The target is a domain of a collagen-binding, LPXTG-anchored cell surface adherence protein from Bacilli. The binder is an antibody Fv, numbered sequentially along each chain.

Target sequence: STGDVTLTKTDATTKAALAGAVYELQDATGKVLKMGLTTDTTGQLTVSGLTAGNYQFVETKAPSGYQLNAAPLSFTIKPNQTAVVTVAATDEPVTEPG

Starting design: VH: QVQLQQSGAELVRPGTSVKISCKASGYTITFKIIGWVKQRPGHGLEWIGDIDLKDGTTNYNEKFKGKATLTADTSSSTAYMQLSSLTSEDSAVYFCATRQHASGYWGQGTTLTVSS VL: DIQMTQSSSSFSVSLGDRTTITCKASEDIENMLAWFQQKPGNAPRLLISGASILETGVPSRFSGSGSGKDYTLSITSLQTEDVATYYCQQMYSDLITFGGGTKLEIK

Predicted starting complex, target first:
Amino acid sequence: STGDVTLTKTDATTKAALAGAVYELQDATGKVLKMGLTTDTTGQLTVSGLTAGNYQFVETKAPSGYQLNAAPLSFTIKPNQTAVVTVAATDEPVTEPG
Amino acid sequence: QVQLQQSGAELVRPGTSVKISCKASGYTITFKIIGWVKQRPGHGLEWIGDIDLKDGTTNYNEKFKGKATLTADTSSSTAYMQLSSLTSEDSAVYFCATRQHASGYWGQGTTLTVSS
Amino acid sequence: DIQMTQSSSSFSVSLGDRTTITCKASEDIENMLAWFQQKPGNAPRLLISGASILETGVPSRFSGSGSGKDYTLSITSLQTEDVATYYCQQMYSDLITFGGGTKLEIK
């Protein structure tokens, strides 16, 4: 009756794994369900035990040297979710001040 | 880069109403829920309620139901708070702030003075 | 409603000292806690989210810790610009609530 999700964070161009990106998890109504979710040295974070429904990740802190990309990343946990849901996320490096 | 710009200071008489605006700009629409906060000396910070800029859905602190009315203009990304039946207890600085991103973005504040 | 209690309303501290500010929630808020700094005439500034995540641009002398109901903001090597009022905020419930604030002063 619950499912898991893994977010994988990479450099948008090189595809190198990015540690240190911080996310919050929100439900479909925008309610913040978890905060401080941080990608590890493989560029991944996992949230377990989610009930069926629609969710989104929002980046709240970019890895050092990268621009924040706060666009929500939507995903769904199905009622009979057996496979881990995967979500891909990318950031662009800071190359020039705006 | 989210910016929240509030309308200017208000000096009003008791028993009247006032409407304060908060315009969100400078970003793609990710932070759509705007909250309102009251600050008076001796009372700290109080969350009044919040509004979803995309669909107008509101959530009120029960203490402020009947005092505050939250509306939004989706096309201009502007939230409004109307305060009614003003008394000296309503004199305060009012802030708008995002609810998402841990209340990471705040307006500059609007000072309301209700003079008797 | 979740009540947030900051037990000290003010502290006087010396420059360069370490200080801690505590915040207690009336129920478990699962680290859904933020710390804010506010100077007179300004809006609150987010320092820490998720109990322990330092916001970009905030000096590393600030840190947060805690879990459950009990949370702490720590400031090492206090600087003159750290004179301010500090608030905790929970976002666990639908109604956001703040602690009463703790004012830091330099003696």

The site combines strand residues, including Val22, Glu24, Met35, Val58, Thr60 and Lys61, with loops at Thr29–Val32 and Ala70–Pro72. Binder residues are marked VH or VL, and unmarked residues belong to the target. All structures and binding effects described here are computed, not measured.

## Mutant 1

Against the target, VL Ile53Leu with VL Leu54Phe makes for a far worse predicted binder. Originally, VL Ile53 packs against Val22 and the VL Leu54 backbone hydrogen-bonds to Lys61. The mutant cannot be placed reliably, so altered branching and added bulk are both possible causes.

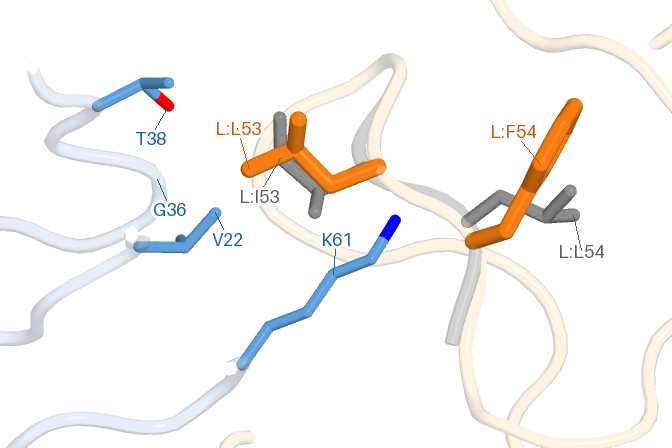
VL Ile53Leu and VL Leu54Phe near Val22 and Lys61, with old side chains gray, new ones orange and target residues blue. The close-ups each come from a single predicted structure, whose polar contacts are dashed; a bond that most other predictions lack is treated as absent in the text.

## Mutant 2

When VH Ile33Ser and VH His101Tyr enter the working design, predicted binding declines sharply. VH Ile33 lies against Gly30, while VH His101 hydrogen-bonds to Glu24 through its own backbone, hydrogen-bonds to the Thr60 backbone and packs on Thr60. No dependable pose remains. Serine offers less nonpolar surface and tyrosine needs more room, and either could matter.

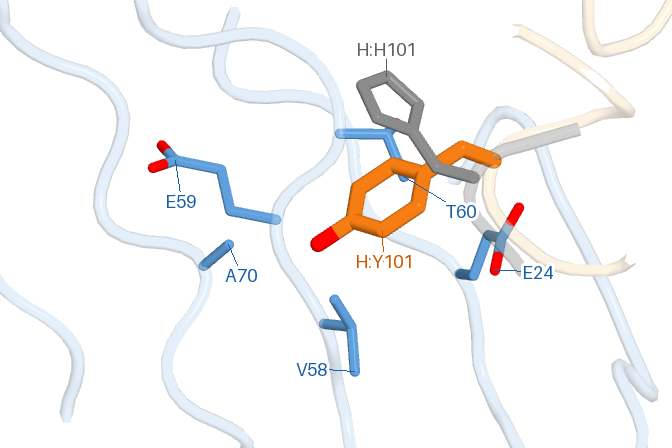
VH His101Tyr near Glu24, Val58 and Thr60.

## Mutant 3

In the VH Phe31Leu and VH Ile33Asp mutant, modelled recognition of the target is far poorer. The original side chains rest on Ala70 and Gly30, respectively, and the mutant's placement is uncertain. A carboxylate is plausibly costly where isoleucine covers a glycine, although this pair does not isolate it.

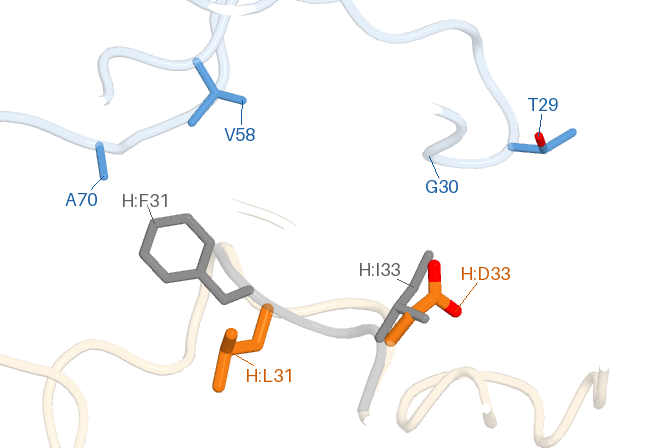
VH Phe31Leu and VH Ile33Asp overlaid on the earlier pose, near Gly30 and Ala70.

## Mutant 4

VH Phe31Ala with VH His101Thr yields a much weaker predicted binder. The pose shifts: VH Ala31 loses the Ala70 contact, and VH Thr101 only grazes Thr60 and Lys61, without the histidine's hydrogen bonds. Shrinking both side chains may leave too little to hold the original orientation.

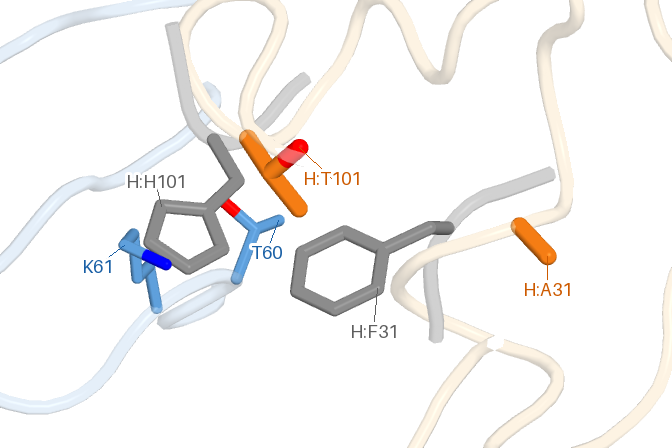
VH His101Thr and VH Phe31Ala, with the old binder overlaid on the new pose, near Thr60 and Lys61.

## Mutant 5

With VH Ile29Ser and VH Asp55Thr introduced, predicted binding improves, and both join the working design. Neither position touches the target steadily, before or after. Elsewhere, VH Tyr27 gains packing on Ala70 and VH Lys32 a hydrogen bond to the Thr29 backbone, while VH Gln100 loses its bond to Gln26. The benefit seems indirect, perhaps through loop positioning.

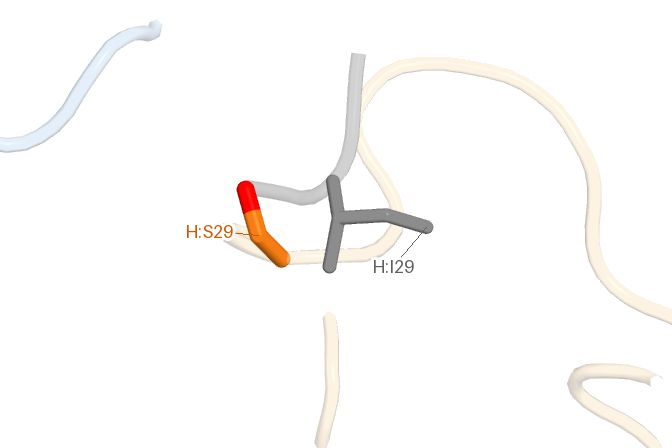
VH Ile29Ser, with no target residue close enough to draw.

## Mutant 6

In the VH Ile33Ser and VH Ala102Val mutant, computed recognition is far poorer, with no trustworthy pose. Beforehand, VH Ile33 covers Gly30, and VH Ala102 packs against Met35 while its backbone hydrogen-bonds to Glu24. Branched valine may crowd that close approach, but the serine, shared with mutant 2, is also suspect.

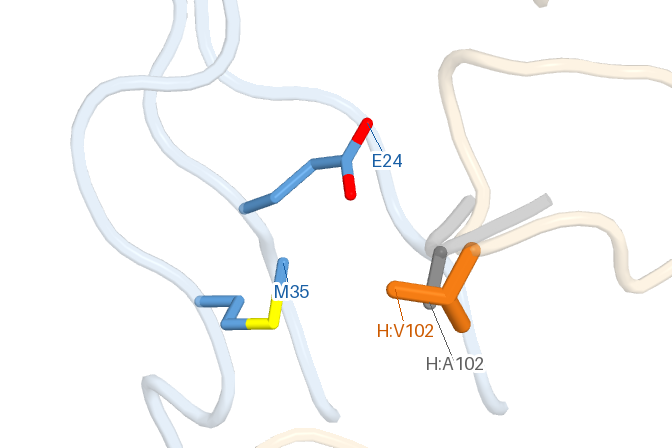
VH Ala102Val beside Glu24 and Met35.

## Mutant 7

Against the target, VH Lys32Tyr with VH His101Tyr makes for a worse predicted binder. VH Tyr32 loses the bond to Thr29. VH Tyr101 keeps the backbone bond to Glu24 but trades its Thr60 contacts for packing on Val58. VH Tyr27 and VH Thr30 lose contacts around Ala70 and Val58, and a new salt bridge from VL Glu30 to Lys34 apparently cannot compensate.

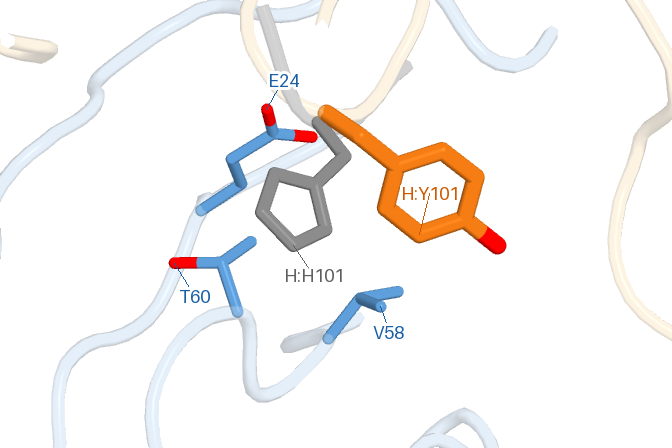
VH His101Tyr among Glu24, Val58 and Thr60.

## Mutant 8

When VH Ser103Thr and VL Met91Phe are introduced, predicted binding falls steeply and the pose becomes uncertain. VH Ser103 has no steady target contact, whereas VL Met91 packs against Met35. A rigid ring may fit there less well than flexible methionine, though an effect of threonine on the loop remains possible.

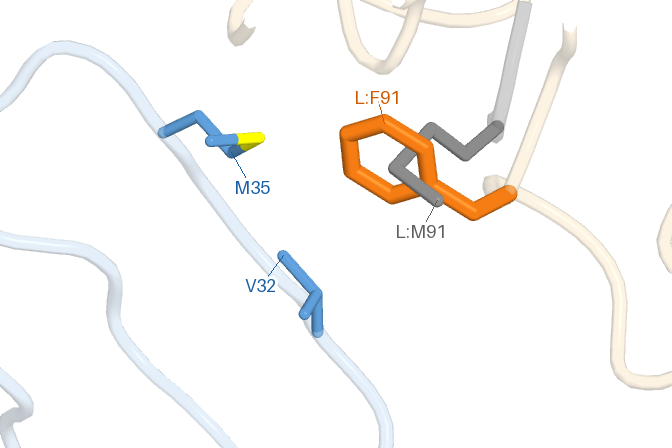
VL Met91Phe near Val32 and Met35.

## Mutant 9

In the VL Gly50Ala mutant, predicted recognition is essentially intact. The added methyl turns a marginal contact with Met35 into packing. There appears to be room for it but no clear benefit, and the working design keeps glycine.

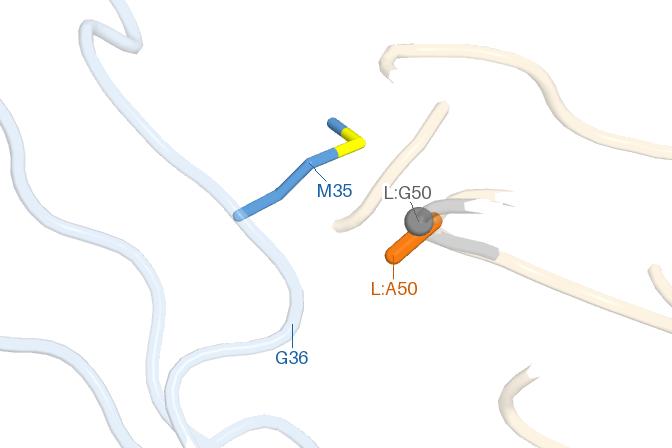
VL Gly50Ala beside Met35 and Gly36.

## Mutant 10

VL Leu54Gln leaves predicted binding about unchanged and is not retained. Both residues hydrogen-bond to Lys61 through their backbone, which probably explains why a polar side chain serves as well as a nonpolar one.

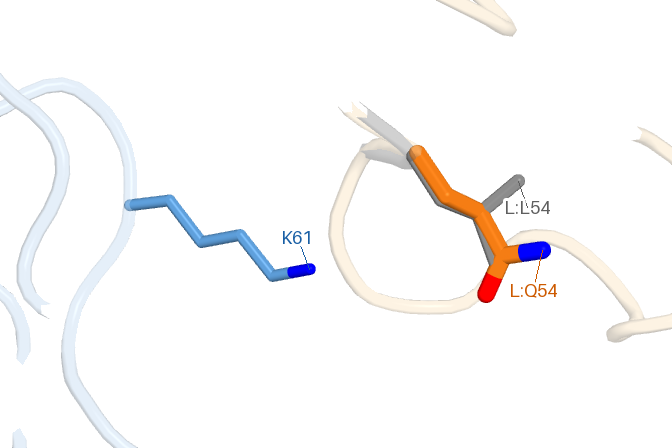
VL Leu54Gln beside Lys61.

## Mutant 11

When VL Leu33Val and VL Thr56Ser are introduced, predicted binding holds roughly steady, and neither is kept. Before and after, these positions only brush Met35 and Lys61, respectively, so trimming them seems to remove little from the interface.

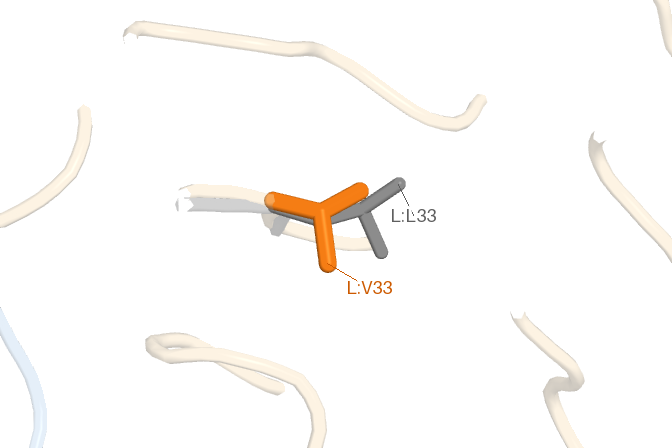
VL Leu33Val, with no target residue within drawing range.

## Mutant 12

In the VH Phe31Leu mutant, modelled recognition is better, and the working design adopts it. Leucine gives up the ring's contact with Ala70, which VH Tyr27 packing and the VH Thr30 hydrogen bond also leave. VH Gln100 gains a bond to the Gly30 backbone, but these contacts do not readily explain the improvement. The result points toward VH Ile33Asp as the liability in mutant 3, although the background differs.

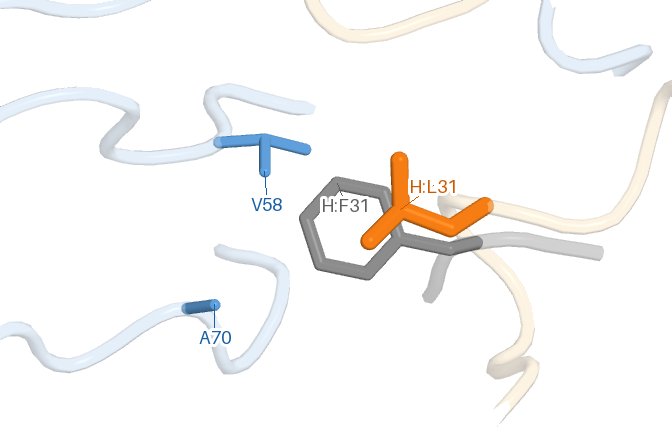
VH Phe31Leu near Val58 and Ala70.

## Mutant 13

Against the target, VH Lys32Val makes for a worse predicted binder. Lysine hydrogen-bonds to the Thr29 backbone, whereas valine, short and lacking a side-chain donor, makes no steady contact. Losing that bond without a substitute is the likely cost.

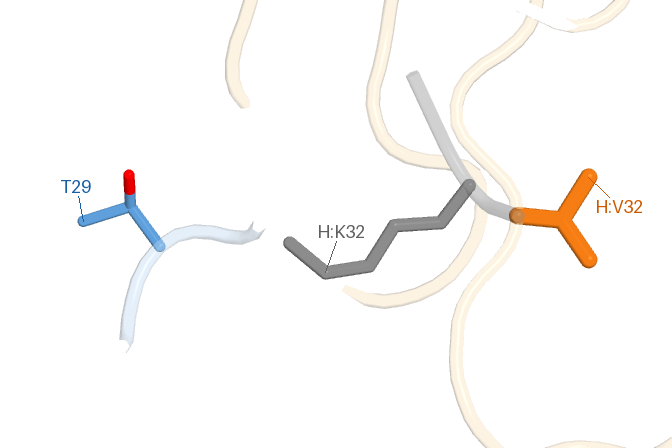
VH Lys32Val near Thr29.

## Mutant 14

When VH His101Gly and VL Gly50Glu enter the working design, predicted binding drops sharply, leaving no reliable pose. Previously, VH His101 engages Glu24 and Thr60, and VL Gly50 skims Met35 and Gly36. Glycine removes the side chain that packs on Thr60, while glutamate brings bulk and charge to a close approach. Either could be responsible.

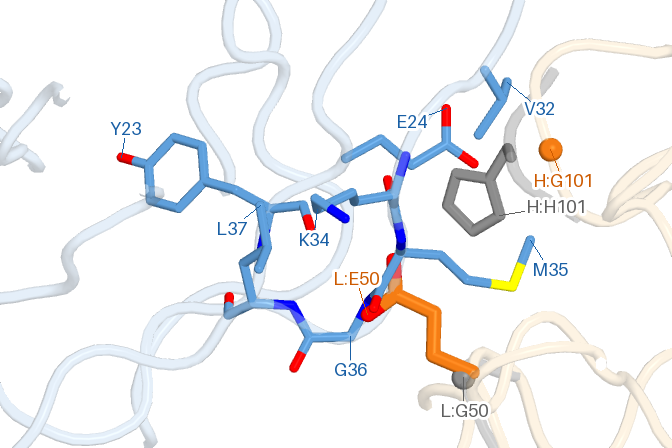
VH His101Gly and VL Gly50Glu overlaid on the earlier pose, near Glu24, Met35 and Gly36.

## Mutant 15

In the VH Lys32Tyr and VH Asp52Asn mutant, predicted recognition is better, and both replacements are carried forward. VH Tyr32 gives up the Thr29 bond and lightly touches Gln26, Thr29, Gly30 and Gln56. VH Asn52 now bonds to the Thr29 backbone, plausibly because its amide can donate where aspartate cannot. VH Tyr27 regains Ala70, and VH Gln100 releases Gly30. Handing over the Thr29 bond may distinguish this pair from mutants 7 and 13, though neither replacement is tested alone.

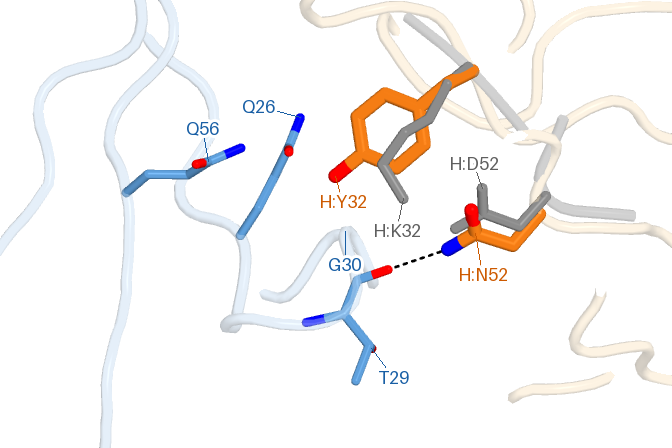
VH Lys32Tyr and VH Asp52Asn near Gln26, Thr29, Gly30 and Gln56.

## Mutant 16

VL Ser49Ile with VL Ile53Asp gives a far worse predicted binder. VL Ile49 packs on Met35, which serine hardly reaches, and VL Asp53 still meets Val22, placing charge against a nonpolar side chain. VH Ala102 loses its Glu24 and Met35 contacts, and VL Met91 loses Val32. Crowding near Met35, the charge mismatch, or both may be responsible.

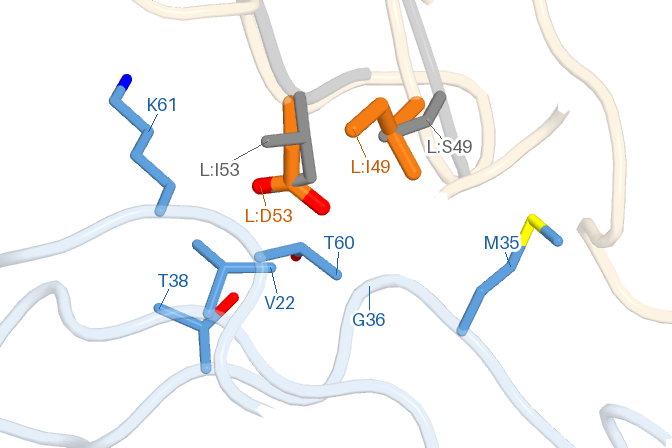
VL Ser49Ile and VL Ile53Asp near Val22 and Met35.

## The final design

Mutant 15 is the best design overall, with a confidently modelled interface and far better predicted binding than the start. It carries VH Ile29Ser, VH Phe31Leu, VH Lys32Tyr, VH Asp52Asn and VH Asp55Thr.

Final sequence: VH: QVQLQQSGAELVRPGTSVKISCKASGYTSTLYIIGWVKQRPGHGLEWIGDINLKTGTTNYNEKFKGKATLTADTSSSTAYMQLSSLTSEDSAVYFCATRQHASGYWGQGTTLTVSS VL: DIQMTQSSSSFSVSLGDRTTITCKASEDIENMLAWFQQKPGNAPRLLISGASILETGVPSRFSGSGSGKDYTLSITSLQTEDVATYYCQQMYSDLITFGGGTKLEIK

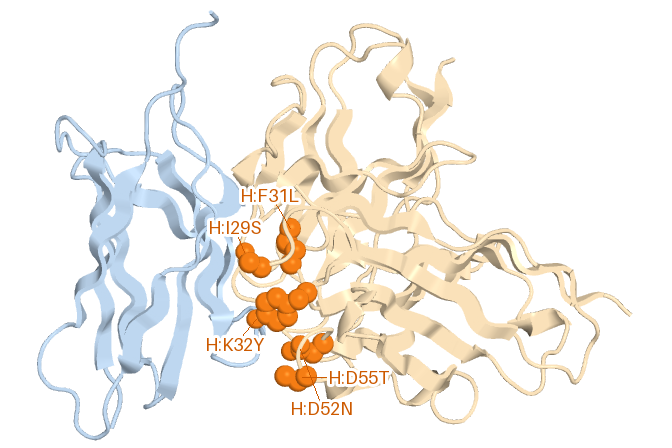
The final complex, with the target pale blue, the binder pale orange and side chains that differ from the start as orange spheres.

The predictions favor keeping VH His101 against Thr60 and a small VH Ala102 against Met35, with both backbones bonded to Glu24. They also favor a hydrogen bond to the Thr29 backbone, supplied here by VH Asn52. Aliphatic side chains suit VH Ile33 on Gly30 and VL Ile53 on Val22, and flexible VL Met32 and VL Met91 cover Val32 and Met35.

VH Tyr27 and VH Thr30 pack around Ala70, Val58 and Pro72, while acidic VL Glu30 and VL Asp94 pair with Lys34 and Lys31. VL Leu54 binds Lys61 through its backbone and tolerates glutamine.

The predictions disfavor dropping the Thr29 bond without a substitute. On the less certain evidence of paired replacements, they also disfavor exchanging VH His101, putting polar or charged residues at VH Ile33 or VL Ile53, and adding much bulk around Met35.